The target was an RNA polymerase sigma-70 region 2 domain-containing protein.

Target sequence: MPIQLEFNFDELPERKTDLPHYEAPKNDNERLLNYQWDYKRGDEAALNKMYELGYNIALRYISTHAKKNPHIAKLDKSRREEKAHNAITYIIARYLQIQDFTIHKSFTSYIYLRVQHELFYKRKVDDIVSFIDLDTIQI

Starting minibinder: NSEEEFLKLISKLEKRFDMMEVLSAVLKAYAEIEEEAESMSDEEIAERVIEKAEEEAGLTKSEARAGELVIKFFMNPDGVEEKAEELKEILESQ

Here is the predicted structure of the unmutated complex.
């Protein structure tokens, strides 16, 4: 029997049963990866865990930006929570629904990227006026 | 679609670079220059961010360029084909 693609380090199959699993995840990134892979295997409970952990990471990251940017510091709790929610839900609802796309190494990097988008992305005029009190986020 | 194609390039980059390290360094560099960036062009900002990521985190030029490009795409998805072409060049030079 020829060596199957499952031994190809560069092209692992992304079938449900072939997805990796960290037995003892060492950090939140590895926990998120496990939750993603379990979700793709059909474990719907992993979705909620992925959301909860990703939301908290996003919210903590927003707080880190607030330490260095007073205009982000002015965002009240509700606004920060909305941005953290948007960051993780975009990953789950859009990226993880893309056929043949799976995050393999750094889930937290995608969270940080979506938070960066939420904090700095220019939106439609109406959204810009609402969220971009960001001409006050003088950078 | 273009966003999906760019995400697939990021996935290839993940196999090549430690993307958590790269993106963290570049995001930190962006945060450090936010105030001075108000008076800078996009190209000046990119150069400054790349320099800081190299100096402060020890990234290679290629790592810093790739990270900046990925972050720039997420901040402003305009010109995604140009960004994808540049990212492909970085991947091919490795």
């Amino acid at each position: 029997m020829p060596i199957q693609l499952e031994f190809n380090f560069d092209e692992l199959p992304e079938r449900k049963t072939d997805l990796p699993h960290y037995e003892a995840p060492k950090n939140d990134n590895e926990r998120l990866l496990n939750y993603q892979w379990d979700y793709k295997r059909g474990d719907e409970a992993a979705l909620n865990k992925m959301y909860e952990l990703g939301y908290n990471i996003a919210l903590r990251y927003i707080s880190t930006h607030a330490k260095k940017n007073p205009h982000i510091a002015k965002l009240d709790k509700s606004r920060r929570e909305e941005k953290a929610h948007n960051a993780i839900t975009y990953i789950i609802a859009r990226y993880l629904q893309i056929q043949d796309f799976t995050i393999h190494k750094s889930f937290t990097s995608y969270i940080y990227l979506r938070v960066q988008h939420e904090l700095f992305y220019k939106r439609k005029v109406d959204d810009i006026v609402s969220f971009i009190d960001l001409d006050t986020i003088q950078i | 679609n273009s966003e999906e194609e760019f995400l697939k390039l990021i996935s290839k980059l993940e196999k090549r670079f430690d993307m958590m390290e790269v993106l963290s360094a570049v995001l930190k560099a962006y945060a450090e220059i936010e105030e001075e960036a108000e008076s800078m062009s996009d190209e000046e900002i990119a150069e400054r961010v790349i320099e800081k990521a190299e100096e402060e985190a020890g990234l290679t030029k290629s790592e810093a360029r790739a990270g900046e490009l990925v972050i720039k795409f997420f901040m402003n998805p305009d010109g995604v084909e140009e960004k994808a072409e540049e990212l492909k060049e970085i991947l091919e030079s490795q």

All structures and effects on binding were computed rather than measured.

## Variant 1

Taken together, the binder swaps L23->Y + E38->H + V70->L + F74->Q were predicted to disfavor binding relative to the starting design, the first parent. In the parent, L23, V70 and F74 all packed against target L113, and F74 also reached target Y95 and R114; E38 had no steady contact. The variant could not be placed reliably on the target. Enlarging two members of this hydrophobic cluster and making the third polar may have spoiled its fit.

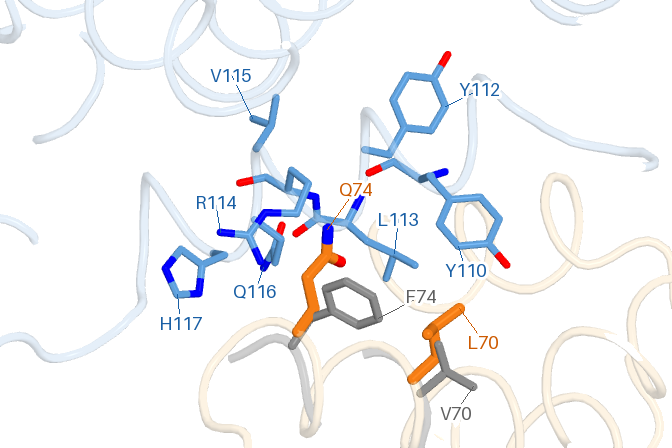
F74->Q and V70->L laid onto the parent's pose, with old side chains gray, new ones orange and target residues, including L113 and R114, blue. Only one of the repeated predictions is pictured each time, with dashes for its possible hydrogen bonds; the text counts only contacts that most of the models share.

## Variant 2

The E14->Q + E34->D variant was expected to bind less tightly than the parent. Binder E14 had hydrogen-bonded to the backbone of target loop residues K105 and S106, and binder E34 to target N69. No dependable pose emerged. Glutamine lacks the charge that suits glutamate to backbone NH groups, and aspartate has a shorter reach, so either swap could have been responsible.

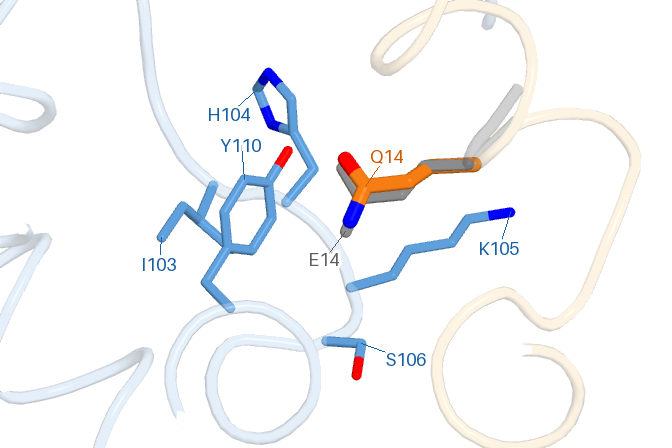
E14->Q laid onto the parent's pose beside target K105 and S106.

## Variant 3

On the predictions, I'd call E4->R + I71->V a winner for binding. In helix 1, E4 had rested against target I98, whereas the longer arginine packed against target Q99 and hydrogen-bonded to its backbone. In helix 4, I71 had only grazed target L113 and Q116, but valine settled against L113. The pose shifted, and binder E3 gained a hydrogen bond to target Q99. Neither swap was tested alone, and both passed into the new parent.

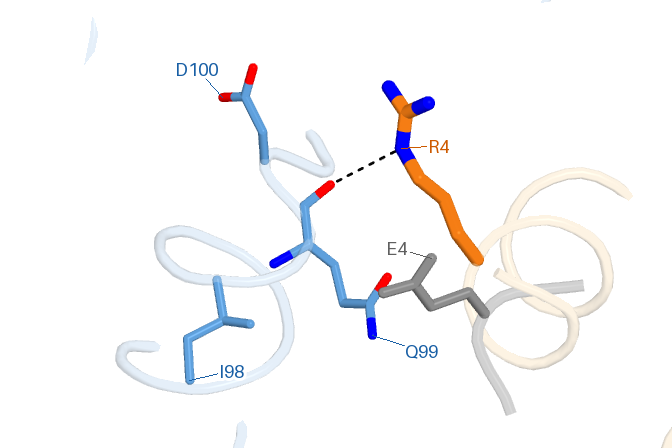
E4->R beside target I98, Q99 and D100.

## Variant 4

With R4->K + M75->I, predicted binding went down sharply. Binder R4 had engaged target Q99, while M75 had lain against target Q116 and F120. The new contacts were uncertain. Lysine keeps the charge but lacks arginine's broad hydrogen-bonding group, and branched isoleucine is less adaptable than methionine, so these seemingly conservative swaps may have lost a needed geometry.

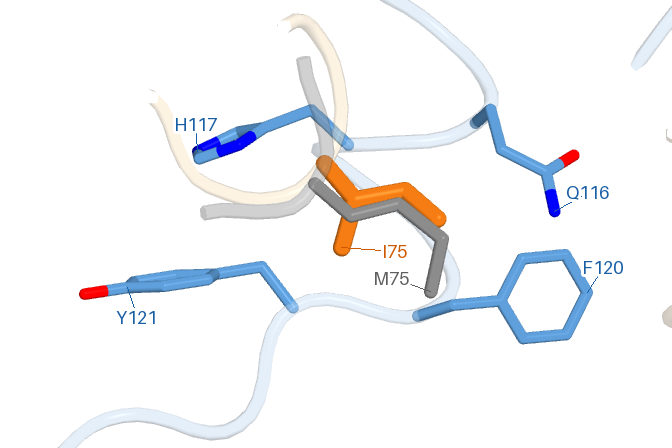
M75->I laid onto the parent's pose near target Q116 and F120.

## Variant 5

As a pair, L27->S + F74->L appeared to disfavor binding in the model. Binder L27 had packed against target Q116, which the small serine only brushed. Leucine at binder position 74 still met target Y95, Y110 and L113 but stopped packing against R114, and its backbone hydrogen bond moved from target H117 to R114.

In the shifted pose, binder L7 and L23 gained some packing, but E14 lost its bond to the backbone of target S106. The smaller side chains probably filled the interface less well.

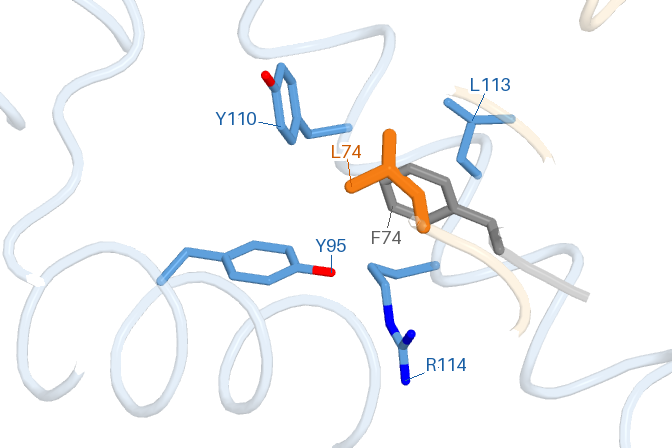
F74->L among target Y95, Y110, L113 and R114.

## Variant 6

The R4->L + K15->D + M20->K + F74->L variant was predicted to bind far less tightly than the parent. Binder K15 and M20 had been marginal contacts, so the likelier causes were losing the arginine that bonded to target Q99 and the ring that lay among target Y95, Y110 and L113. Without a trustworthy pose, this remained an inference.

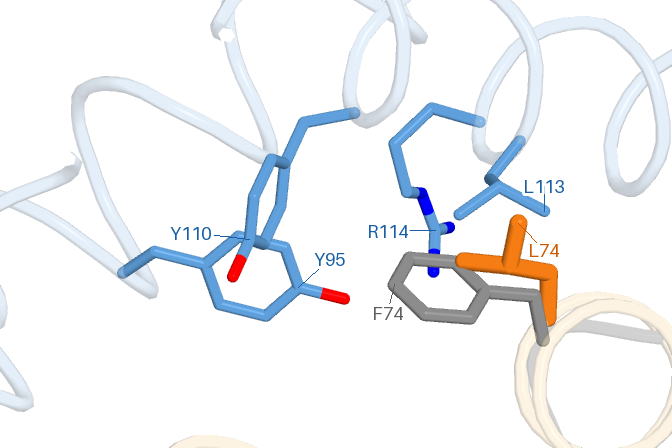
F74->L laid onto the parent's pose near target Y95, Y110 and L113.

## Variant 7

I'd count R16->S + M20->G a loser for predicted binding. Neither residue at binder position 16 made steady contact. Binder M20 had skimmed target S106, T108 and S109, and glycine skimmed only S109. Such small contact changes hardly explained the result, although glycine's flexibility may have loosened helix 2.

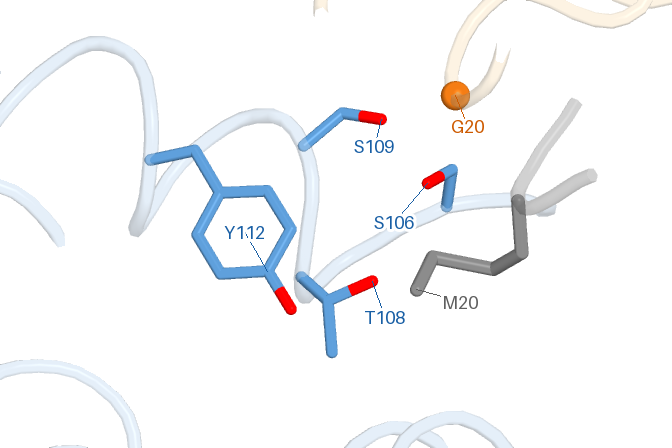
M20->G near target S106, T108 and S109.

## Variant 8

With K15->I + M20->H + E34->S + F74->M, computed binding went down. Binder K15 and M20 had touched the target only lightly, and the variant's placement was unresolved. Serine was possibly too short to keep E34's hydrogen bond to target N69, while methionine offered no flat ring to target Y95 and Y110.

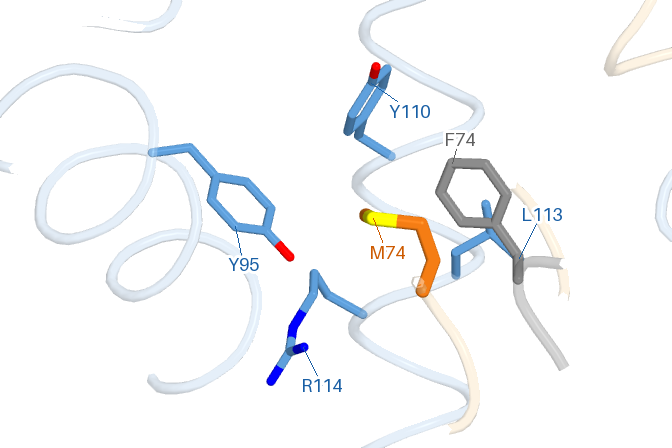
F74->M among target Y95, Y110, L113 and R114.

## Variant 9

Taken together, K15->Y + F74->Y were predicted to disfavor binding strongly. Binder K15 had only grazed target D10 and K105, whereas F74 was closely surrounded. Tyrosine adds just a hydroxyl to phenylalanine, but burying that group without a partner is costly. This was a plausible cause, though no reliable pose supported it and the second tyrosine could have contributed.

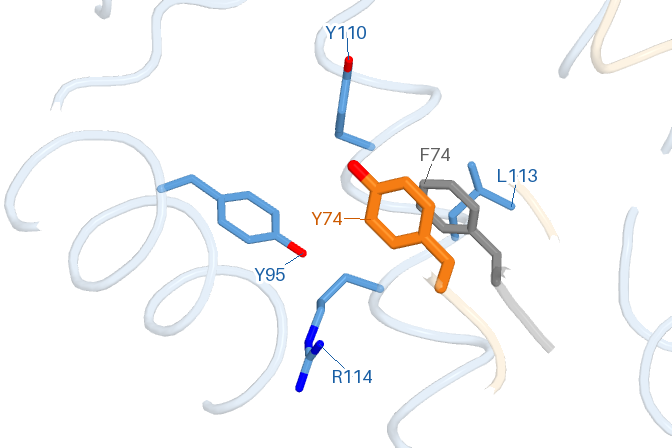
F74->Y among target Y95, Y110, L113 and R114.

## Variant 10

The E3->Y + I10->Y + K12->Y + F74->V variant was expected to bind much less tightly than the parent. Binder E3 had formed a salt bridge with target R94 and a hydrogen bond with Q99, while binder I10 and K12 made only glancing contact. The model found no convincing arrangement. Uncharged tyrosine could not preserve the salt bridge, and valine probably left much of F74's space empty.

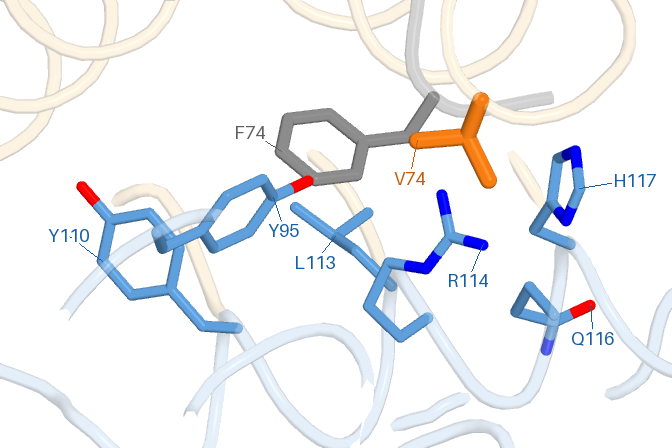
F74->V near target Y95, Y110, L113 and H117.

## Variant 11

I'd call E3->Q + E14->R a heavy loser for predicted binding. Both glutamates had sat near basic target residues, E3 by R94 and E14 by K105. The variant's contacts could not be established, but neutralizing one charge and reversing the other plausibly undermined helix 1 at both ends.

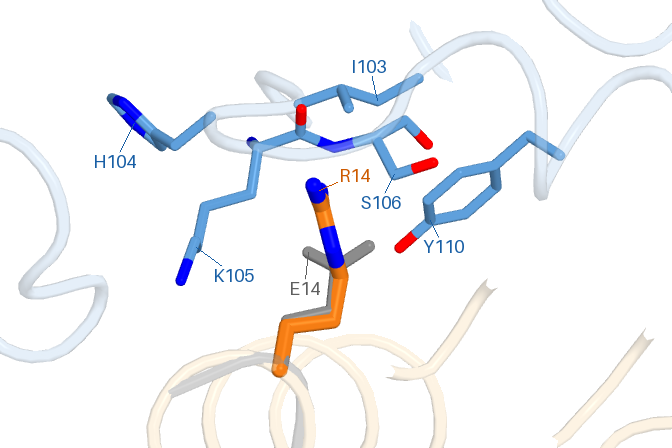
E14->R laid onto the parent's pose beside target K105 and S106.

## Variant 12

With E3->M + L7->A + L23->S + E34->F, modelled binding fell steeply. Binder L7 had packed against target Y95 and F101, and binder L23 against target L113. Alanine and serine offered much less nonpolar surface, while the other swaps removed the polar partners of target R94 and N69. No clear pose remained, and the losses could not be separated.

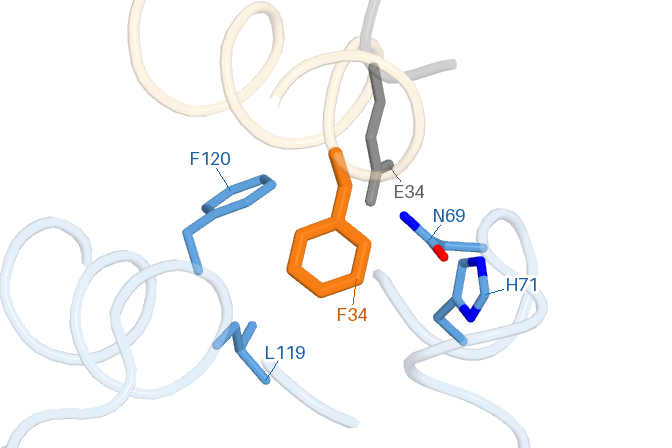
E34->F near target N69, H71, L119 and F120.

## Variant 13

In combination, E14->Y + M19->L appeared strongly unfavorable for computed binding. Binder M19 had scarcely reached target S109, which made E14 the likelier source of the loss. A bulky tyrosine could hardly mimic a carboxylate against the target's K105 and S106 loop, although the variant's position was uncertain.

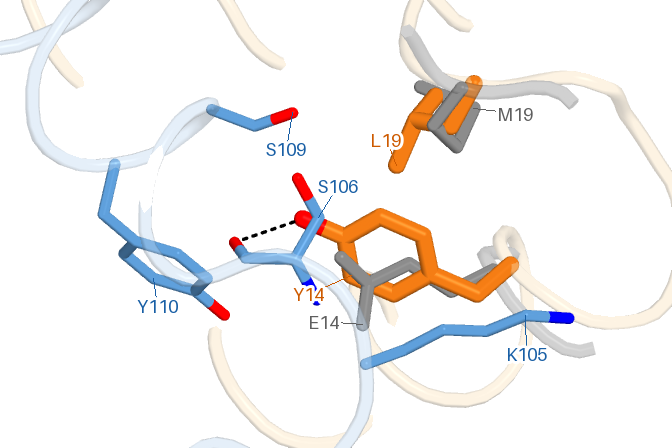
E14->Y and M19->L near target K105, S106, S109 and Y110.

## Variant 14

The K8->V + S11->K + L23->M + F74->L variant was predicted to bind far more weakly than the parent. Binder K8 and S11 had just brushed target F101, whereas L23 and F74 had both pressed against target L113. No credible pose was obtained. Reshaping two neighbors of that leucine at once may have disrupted the hydrophobic center of the interface.

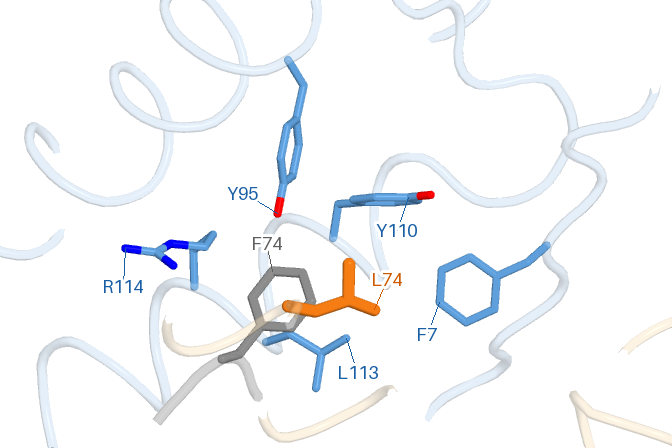
F74->L near target F7, Y95, Y110 and L113.

## Variant 15

On the predictions, I'd call F6->M + L27->Q + E68->Y + K88->A a big winner for binding. Only binder position 27 made steady contact: leucine had packed against target Q116, and glutamine lay against target L113. Unlike the serine tried earlier, glutamine was perhaps long enough to pack through its methylene groups.

The pose shifted. Binder E3 and L7 gained packing against target Q99, and binder E14 gained a hydrogen bond to the backbone of target H104, while F74 lost its backbone bond to target H117. The other swaps may have acted through the binder's fold, but none was isolated. All four passed into the new parent.

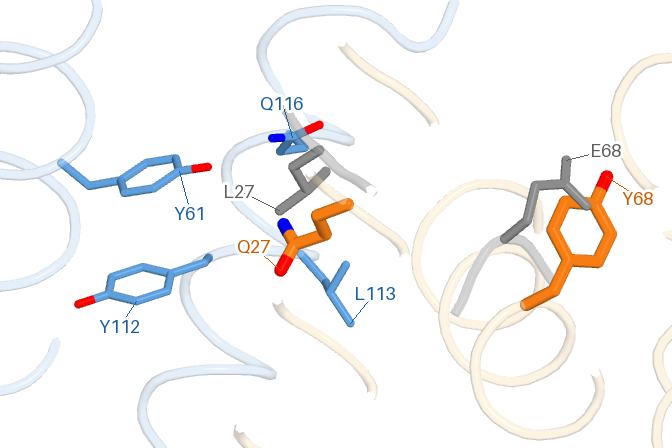
L27->Q and E68->Y with target Y61, Y112, L113 and Q116.

## Variant 16

With V71->L + F74->E, predicted binding dropped far below that of the new parent. Both binder positions had packed against target L113, and F74 also against target Y95, Y110 and R114. The variant had no well-defined pose. A carboxylate in this largely nonpolar site probably paid heavily for shedding water, even with an arginine nearby, and the larger leucine may have added crowding.

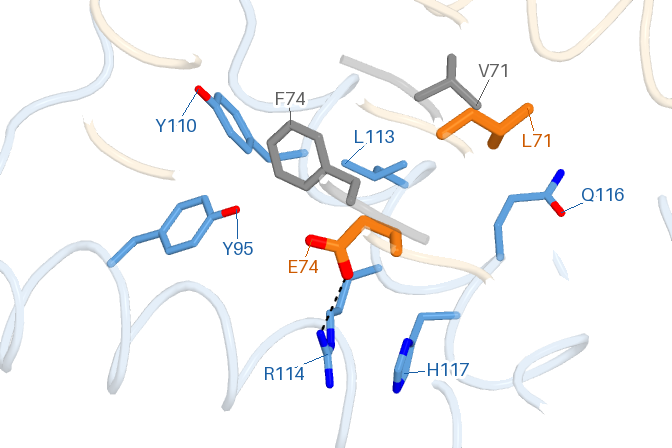
F74->E and V71->L near target Y95, Y110, L113 and R114.

## Variant 17

Taken together, R4->D + I10->W + E14->D + D78->G were predicted to disfavor binding greatly. In the parent, R4 formed a salt bridge with target D100, and E14 hydrogen-bonded to target H104, K105, S106 and Y110. Binder I10 made only light contact, and D78 had no steady partner. The new contacts were unresolved, but aspartate probably repelled target D100 from position 4 and fell short of the loop from position 14. The parent was kept.

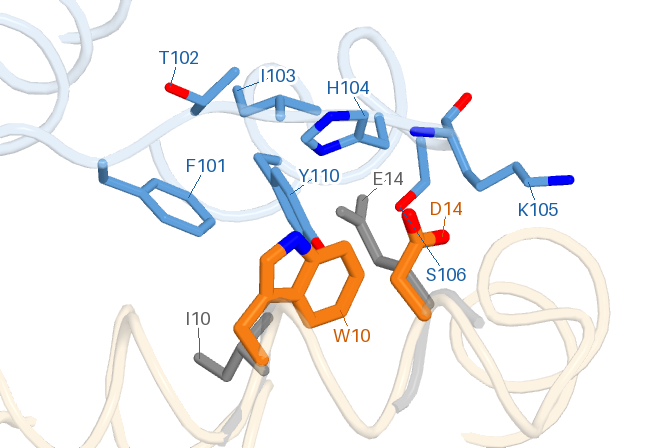
E14->D and I10->W laid onto the parent's pose near target F101, H104, K105, S106 and Y110.

## What the predictions favored

The best design was variant 15, which carried E4->R + F6->M + L27->Q + E68->Y + I71->V + K88->A and was predicted to bind far better than the start.

Final sequence: NSEREMLKLISKLEKRFDMMEVLSAVQKAYAEIEEEAESMSDEEIAERVIEKAEEEAGLTKSEARAGYLVVKFFMNPDGVEEKAEELAEILESQ

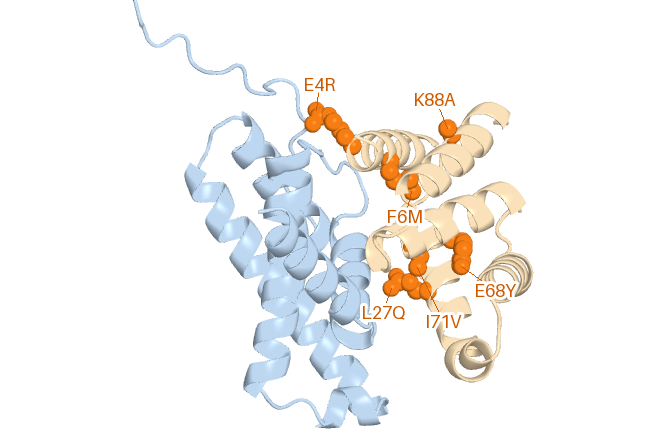
The final complex, with the target pale blue, the binder pale orange and side chains that differ from the start as orange spheres.

The predictions favored a hydrophobic center covering target Y95, Y110 and L113, built from phenylalanine at binder position 74, leucines at 7 and 23, and valine at 71. Binder F73 and Q27 added packing there, while M75, N76 and P77 extended the interface toward target Q116 and Y121.

Along helix 1, they favored long, charged side chains: glutamate at binder position 3 for target R94, arginine at 4 for target Q99 and D100, and glutamate at 14 for the target backbone from H104 to S106.

Every variant that replaced binder E3, R4, E14, M20, L23, E34 or F74 fared worse, although swaps always came in groups and no single one could be blamed. The predictions thus argued against shrinking or adding polarity to the center at positions 23 and 74, and against shortening, neutralizing or reversing the charged side chains that bordered it.